# Nanobody substitutions against a Tautonia DUF2262 domain-containing protein

Target, the DUF2262 domain-containing protein from Tautonia: MSEHEAIDDPVLGRLRWDAVRGEWVFAFTVPSGKSVRVGITPEDSRLPLEHQGLTEIRDCVSWIVINEPSIRAFIADHMFEGWKSGWYDEEIDEVITKEGFQEAISMSGVSILEDRVATLYYNDAGLFGGHAIVLSVRGRGEHFIDEPQLWG

Starting nanobody (numbered sequentially, like the target): QVQLVESGGGLVQAGGSLRLSCAASRRTFDAPFMAWFRQAPGKEREFVAKILRVLDRTTYGDSVKGRFTISRDNAEYLVYLQMDSLKPEDTAVYYCAAESVRSYGDDVDFVAYWGQGTQVTVSS

Backbone model:
Amino acid sequence: MSEHEAIDDPVLGRLRWDAVRGEWVFAFTVPSGKSVRVGITPEDSRLPLEHQGLTEIRDCVSWIVINEPSIRAFIADHMFEGWKSGWYDEEIDEVITKEGFQEAISMSGVSILEDRVATLYYNDAGLFGGHAIVLSVRGRGEHFIDEPQLWG
Amino acid sequence: QVQLVESGGGLVQAGGSLRLSCAASRRTFDAPFMAWFRQAPGKEREFVAKILRVLDRTTYGDSVKGRFTISRDNAEYLVYLQMDSLKPEDTAVYYCAAESVRSYGDDVDFVAYWGQGTQVTVSS
Repeated sequence: MSEHEAIDDPVLGRLRWDAVRGEWVFAFTVPSGKSVRVGITPEDSRLPLEHQGLTEIRDCVSWIVINEPSIRAFIADHMFEGWKSGWYDEEIDEVITKEGFQEAISMSGVSILEDRVATLYYNDAGLFGGHAIVLSVRGRGEHFIDEPQLWG
Repeated sequence: QVQLVESGGGLVQAGGSLRLSCAASRRTFDAPFMAWFRQAPGKEREFVAKILRVLDRTTYGDSVKGRFTISRDNAEYLVYLQMDSLKPEDTAVYYCAAESVRSYGDDVDFVAYWGQGTQVTVSS
């Protein structure tokens, strides 16, 4: 009961328990001004979150917020040419640059596991037929970004 | 049209076991999580178990932890719920559910797809 009361965290803000998803939920704002929803899946939902790696979660979220523009650039580096060659239809799509591709996609959500794996979900702005662009961020101190994939 | 189909429900004696299956379409199987929920007569729908696509990480409701196991078969687009040490209080309609990956992070319904449900009855 008390282990699922809302938490006011000095770094993350207000976290609420989502019983349907089994996760703690909050939001942060990326440099573009967009609010991004974050869900944290605890290893044990019966235990207080602060006993389950909250410092590491703060570090992970802070890194994502600071580096979000670089993450978008990374996605574009890996996906823009593939989009141009395999998805672009000159009868329907506007011509865009790699920078335009980068600016069109936006982070919509983050899912964090206690073991410091964060899954980042990006809205594709229709570029890939409405599929989600998904990638993982891992690590402590040094962060590693996995190659983005299309899901959906 | 049909996104999720549950099967495997039935009548079982207390202490027994039962395995539920949920067949998903290929697109629905891409969900960030798939889950089982249950609803007993006169009660609210209750979370039972979920499995994340990432690392097949699993989470369980307090009332079933240690007795139920969720798993998935990626080749057949199936999610299972193995229910062991069943109790009369496990009697409910069990629903398979999935989140939409395309709308992840939106304010609206996070569970985008529900099955029709399968009845599990545990007799004493």

All structures here are computed, and every effect on binding is a prediction drawn from them, not a measurement.

## 1. A31S, V108W and V111L

The first step makes three substitutions in the nanobody. A31 in CDR1 and V108 in CDR3 have no stable target contact, while V111, also in CDR3, grazes target V20. Under these substitutions, the predicted affinity moves upward, and the variant becomes the parent sequence, the best design so far.

W108 packs against target V25 and R37, L111 brushes target R21, and S31 remains out of contact. Binder R102 also reaches target G152. The large indole plausibly covers strand surface that valine cannot reach, although no substitution is tested alone.

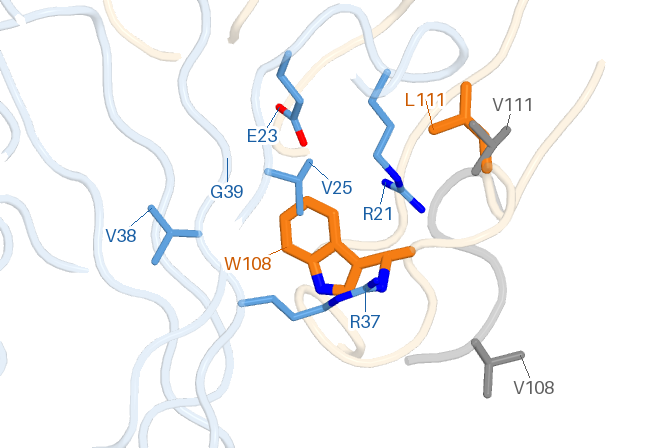
V108W and V111L near target R21, V25 and R37, with the earlier binder overlaid on the new pose (old side chains gray, new ones orange, target residues blue). Throughout, dashed lines are the polar contacts of just the one model drawn; the description keeps to bonds found in a majority of the models.

## 2. L52Y, L55G and R102W

In CDR2, L52 packs against target L113, and L55 lightly touches L113 and V117. In CDR3, R102 hydrogen-bonds to the target's G129 backbone and lies against G130, H131 and G152. The prediction for this combination is that binding is sharply down, so the parent sequence stays.

The variant has no reliable docked structure, and this step cannot apportion the loss among its three substitutions.

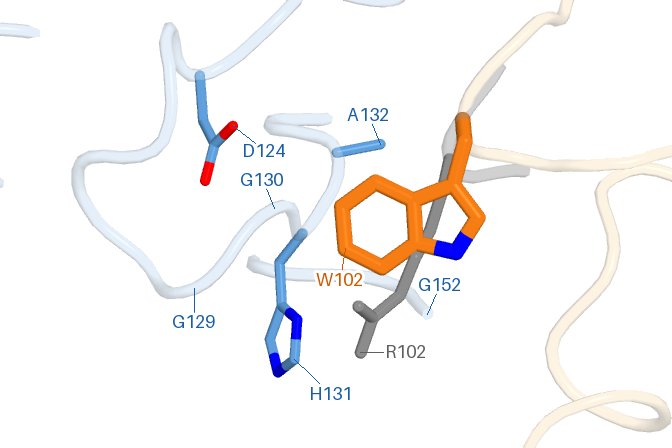
R102W beside target G129, G130, H131 and G152.

## 3. R57Y

R57 in CDR2 rests on target L113 and forms a salt bridge with E114. The computed verdict on R57Y is beneficial, and it is carried forward.

Y57 packs against target T41, L113 and E114 and hydrogen-bonds to E114 and the E43 backbone. Binder W108 gains target V38, while binder L52, V54 and R102 lose packing on target L113, T119 and G152, respectively. A ring with a hydroxyl appears to suit this partly nonpolar, partly acidic patch well enough to outweigh the lost charge pair.

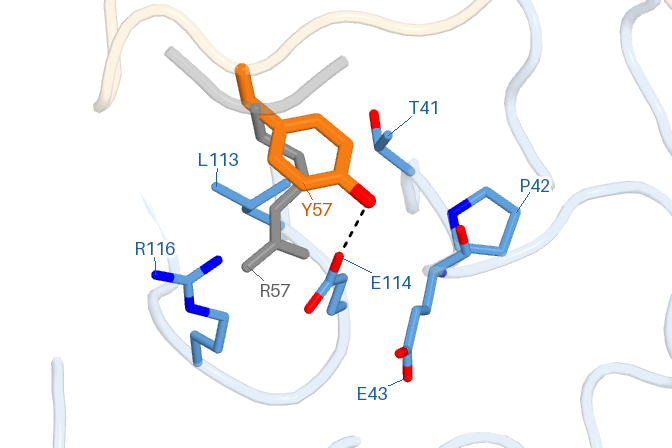
R57Y among target T41, E43, L113 and E114.

## 4. R53K

R53 in CDR2 packs against target W151. R53K is predicted to leave the binder about as potent as the parent sequence, which is retained.

K53 keeps the W151 contact, probably because both side chains offer a long aliphatic stem and a positive charge to the aromatic ring. Elsewhere, binder D62 gains a salt bridge with target R46, and binder W108 loses target V38.

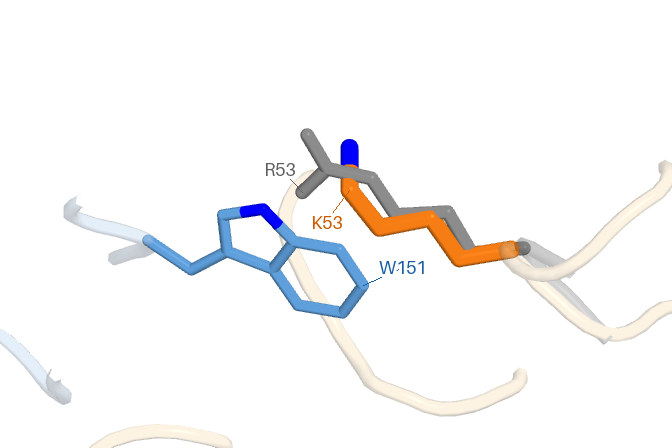
R53K next to target W151.

## 5. L52Y and D107S

L52 now only skims target T41 and L113, and D107 in CDR3 hydrogen-bonds through its backbone to target R21. The L52Y/D107S form is expected to grip the target more tightly and becomes the parent sequence.

Y52 packs against target T41 and L113 and hydrogen-bonds to E23 and T41, while binder V54 settles onto target L113 and T119. S107 preserves the backbone bond. The added contacts suggest that tyrosine supplies the gain by reaching polar partners unavailable to leucine, though D107S may contribute. The loss in step 2 therefore probably reflects the accompanying substitutions or the earlier background.

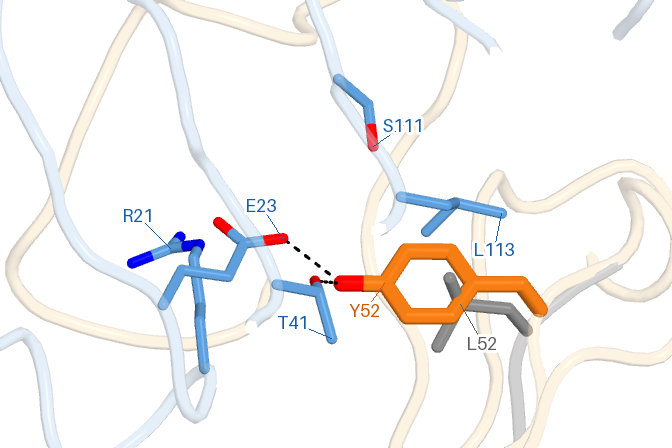
L52Y among target E23, T41 and L113.

## 6. L55W, E99D and G105H

L55 sits at the fringe of target R116 and V117. In CDR3, E99 forms salt bridges with target R21 and R37, and G105 makes glancing contact with R37 and S108. Under these substitutions, the modeled affinity moves steeply downward, and none is kept.

No dependable binding pose emerges. The shorter aspartate may fall short of the arginines, or either new ring may crowd the interface, but these possibilities cannot be separated.

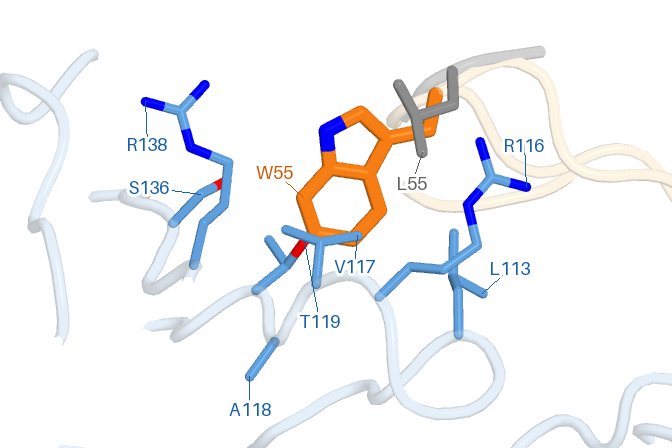
L55W near target L113, R116 and V117, with the variant overlaid on the parent's pose.

## 7. Y104R and G105S

Y104 in CDR3 makes a backbone hydrogen bond to target S108 and packs against G109 and Y121. Its neighbor G105 just reaches target R37 and S108. The computed call for this pair is that binding is far down, leaving the parent sequence in place.

The variant cannot be placed on the target with confidence. Arginine may pack less well than a flat ring over target G109, and serine may restrict a loop shape that glycine allows. Steps 6 and 7 both replace G105, but neither isolates it.

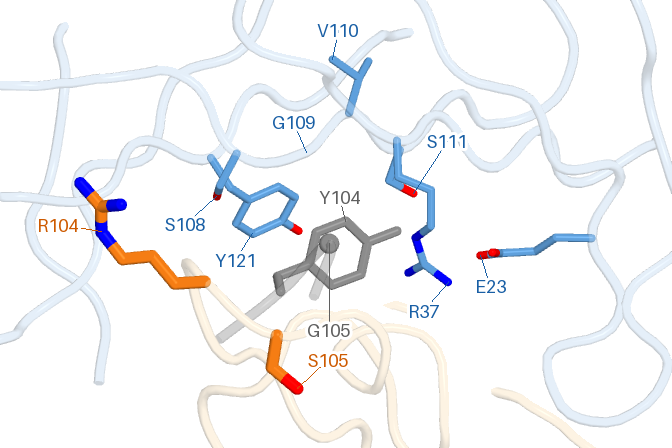
Y104R and G105S near target R37, S108, G109 and Y121, with the variant overlaid on the parent's pose.

## 8. F110E

At this stage, F110 in CDR3 engages the target only through a backbone hydrogen bond to R21. F110E is predicted to be beneficial and enters the parent sequence.

E110 keeps that bond, and binder D109 takes over from S107 in making another backbone bond to target R21. Binder F37 loses its packing on target V20, and binder K50 loses its salt bridge with target E23. These contacts do not readily explain the gain. Glutamate forms no salt bridge with the target, so its effect may be indirect, through the shape or solvation of the loop.

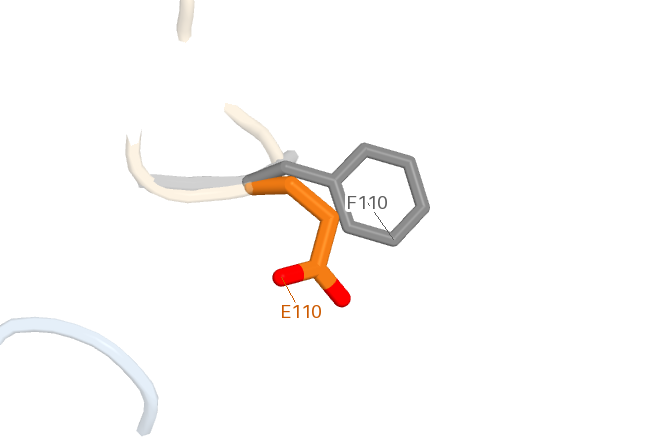
F110E, with no target residue close enough to be drawn.

## 9. R102W and D109E

R102 hydrogen-bonds to the target's G129 backbone and packs against G130 and H131, while D109 supplies a backbone bond to target R21. The models suggest that this pair renders the binder less potent than the parent sequence, and it is dropped.

W102 only grazes target N123, G130 and A132, and E109 has just slight contact with V20 and R21. Both hydrogen bonds disappear, and either loss could account for the decline.

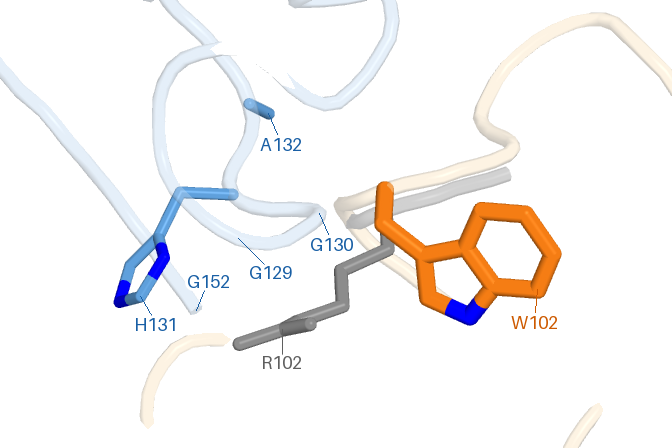
R102W near target G129, G130, H131 and A132.

## 10. R53K and L55G

R53 lies against target W151, and L55 is in marginal contact with R116 and V117. The R53K/L55G form is predicted to grip the target less tightly and is not retained.

K53 still packs on W151, whereas G55 has no persistent contact. Because R53K was neutral in step 4, L55G is the likelier cause. Glycine may loosen CDR2 as well as remove a little nonpolar surface.

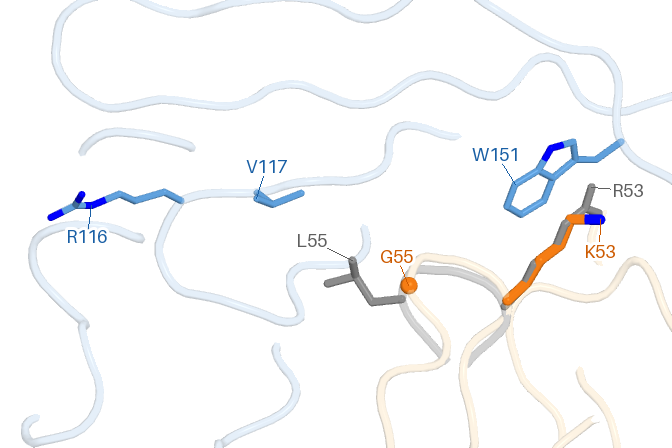
R53K and L55G near target R116, V117 and W151.

## 11. R102W

This step changes only R102, which contacts the target's G129–H131 loop. Under R102W, the computed affinity moves downward, so arginine stays.

W102 packs against target G130 and H131 but loses the hydrogen bond to the G129 backbone. A glycine-rich loop exposes backbone carbonyls, and a flexible arginine with several donors probably serves them better than a rigid indole with one.

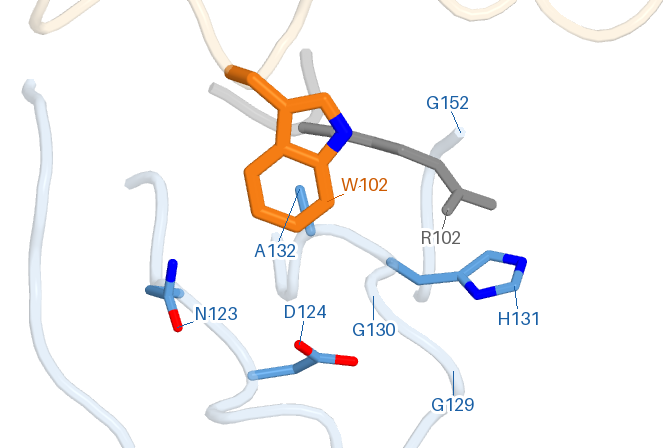
R102W against target G129, G130 and H131.

## 12. R102G and L111F

R102 holds the same target loop, and L111 now packs against target V20 and R21. The prediction for this pair is that binding is markedly down, and the parent sequence is unchanged.

The modeling finds no convincing pose. Glycine removes the side chain that engages the loop, and phenylalanine may fit poorly where leucine sits. Their separate effects are unknown.

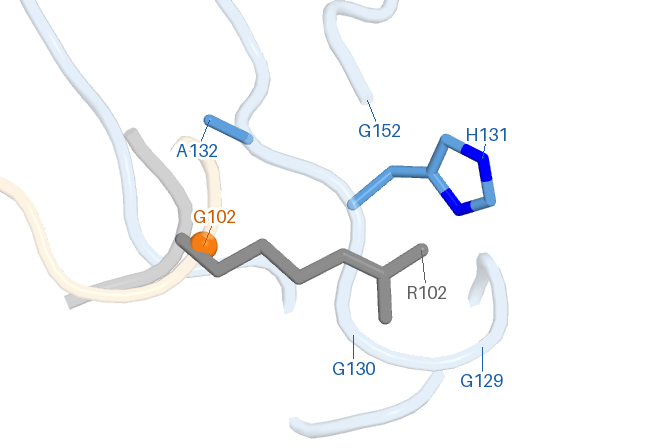
R102G beside target G129, G130 and H131.

## 13. R53K

The substitution at R53, which still rests on target W151, is now tested alone in the current parent sequence. The predicted effect of R53K is inconsequential, and it is not adopted.

K53 again maintains the packing, supporting the inference that either long, basic side chain suits this tryptophan.

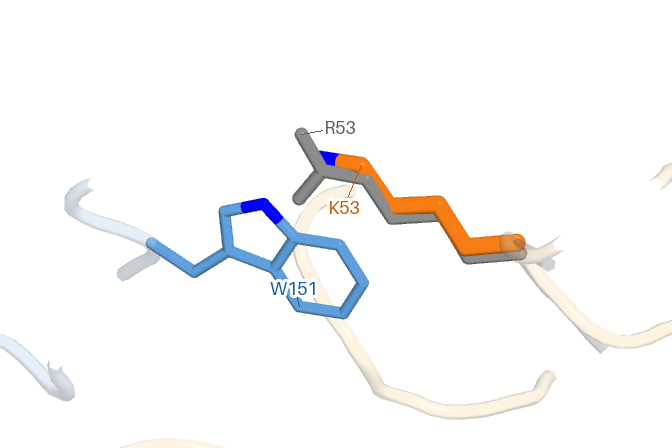
R53K alongside target W151.

## 14. R53K and R102W

This step combines substitutions at R53, on target W151, and R102, on target G129–H131. The pair is expected to make the binder less potent, so the parent sequence stands.

K53 stays on W151, but W102 trades the loop contacts for packing on target G152. Binder V101 gains target A132. The single substitutions in steps 11 and 13 point to R102W as the source of the loss.

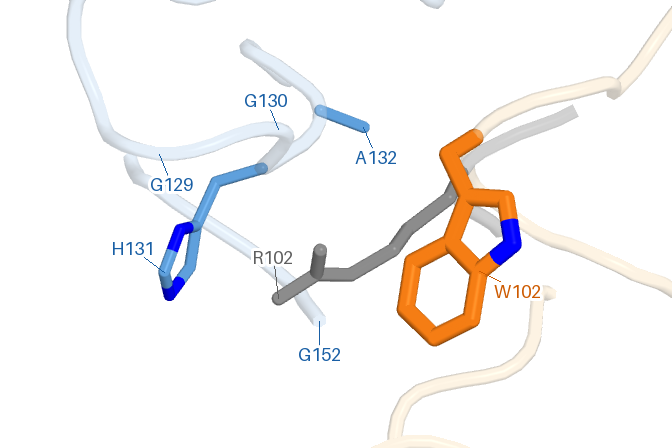
R102W near target G129, H131 and G152.

## 15. P32F

P32 in CDR1 packs against target Y121. The P32F form is predicted to grip the target far less tightly and is discarded.

No well-defined complex is obtained. Proline is compact and constrains the backbone, so phenylalanine may overfill the space beside Y121, alter the shape of CDR1, or both.

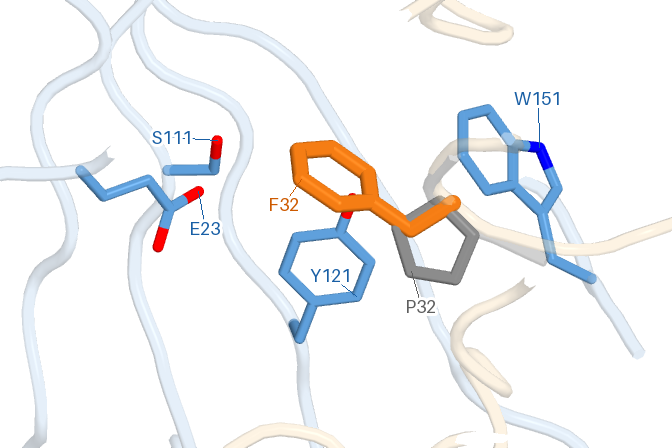
P32F near target S111, Y121 and W151.

## 16. R102W and D106A

R102 engages target G129–H131, whereas D106 in CDR3 has no lasting target contact. Under this pair, the predicted affinity moves downward, and neither substitution is carried forward.

W102 hydrogen-bonds to the target's G130 backbone and packs on H131, while A106 remains out of contact. Binder Y104 gains a hydrogen bond to target E23, and the backbone bond to target R21 shifts from binder D109 to S107. Even with a substitute hydrogen bond, tryptophan apparently fails to match arginine, although D106A may also play a part.

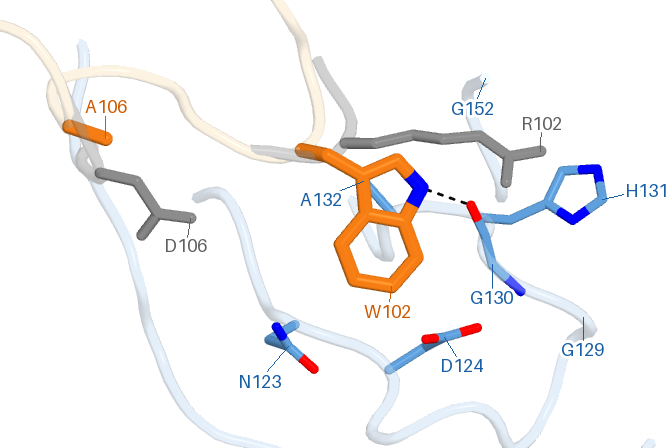
R102W and D106A, with target G129, G130 and H131.

## 17. F33L and Y57W

F33 in CDR1 packs against target R21. Y57 packs against target T41, L113 and E114 and hydrogen-bonds to E114. The computed call for this pair is that binding is strongly down, and the parent sequence is kept.

L33 scarcely reaches R21. W57 packs on target L113, E114 and R116 but gives up T41 and the hydrogen bond. Binder F37 regains target V20, and binder K50 bonds to target T41 and the G22 backbone, evidently without compensating. Losing the aromatic face against R21 and losing the tyrosine hydroxyl are both plausible causes.

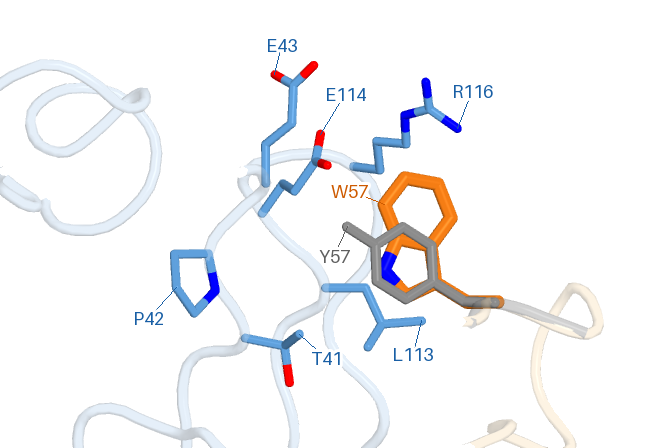
Y57W among target T41, L113, E114 and R116.

## Final design and the target's preferences

The best design arises in step 8 and carries A31S, L52Y, R57Y, D107S, V108W, F110E and V111L. Its predicted binding is far better than that of the starting nanobody, and its modeled interface is moderately confident.

Final sequence: QVQLVESGGGLVQAGGSLRLSCAASRRTFDSPFMAWFRQAPGKEREFVAKIYRVLDYTTYGDSVKGRFTISRDNAEYLVYLQMDSLKPEDTAVYYCAAESVRSYGDSWDELAYWGQGTQVTVSS

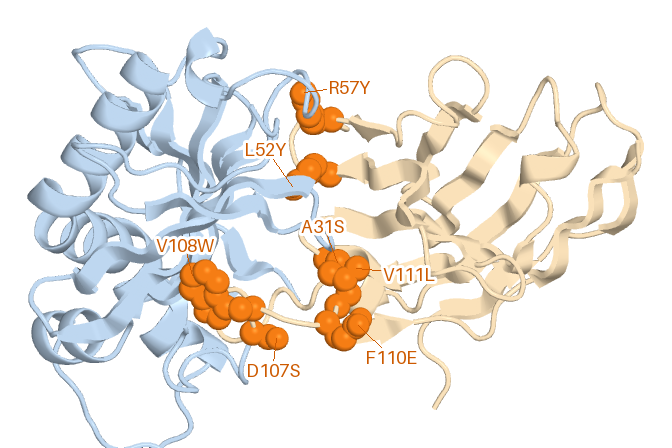
The final complex, with the target pale blue, the binder pale orange and side chains that differ from the start shown as orange spheres.

The predictions favor tyrosines at binder positions 52 and 57, combining packing around target T41 and L113 with hydrogen bonds to E23 and E114. They also favor a large aromatic at 108 over target V25 and R37, although the gains at 52 and 108 come from combined substitutions. Target R21 is a hub, met by binder F33 and L111, a salt bridge from E99, and the backbone of 109 and 110. Glutamate is preferred to phenylalanine at 110.

Target Y121 is covered by binder P32, V101 and Y104, and target W151 accepts arginine or lysine at 53. The target's G129–H131 loop is best served by arginine at 102, among the residues tried.

The clearest substitutions to avoid are P32F and R102W, each predicted to weaken binding alone. Evidence from combinations also argues for keeping binder F33, L55, E99, Y104 and G105, and for caution with tryptophan at 57 or phenylalanine at 111.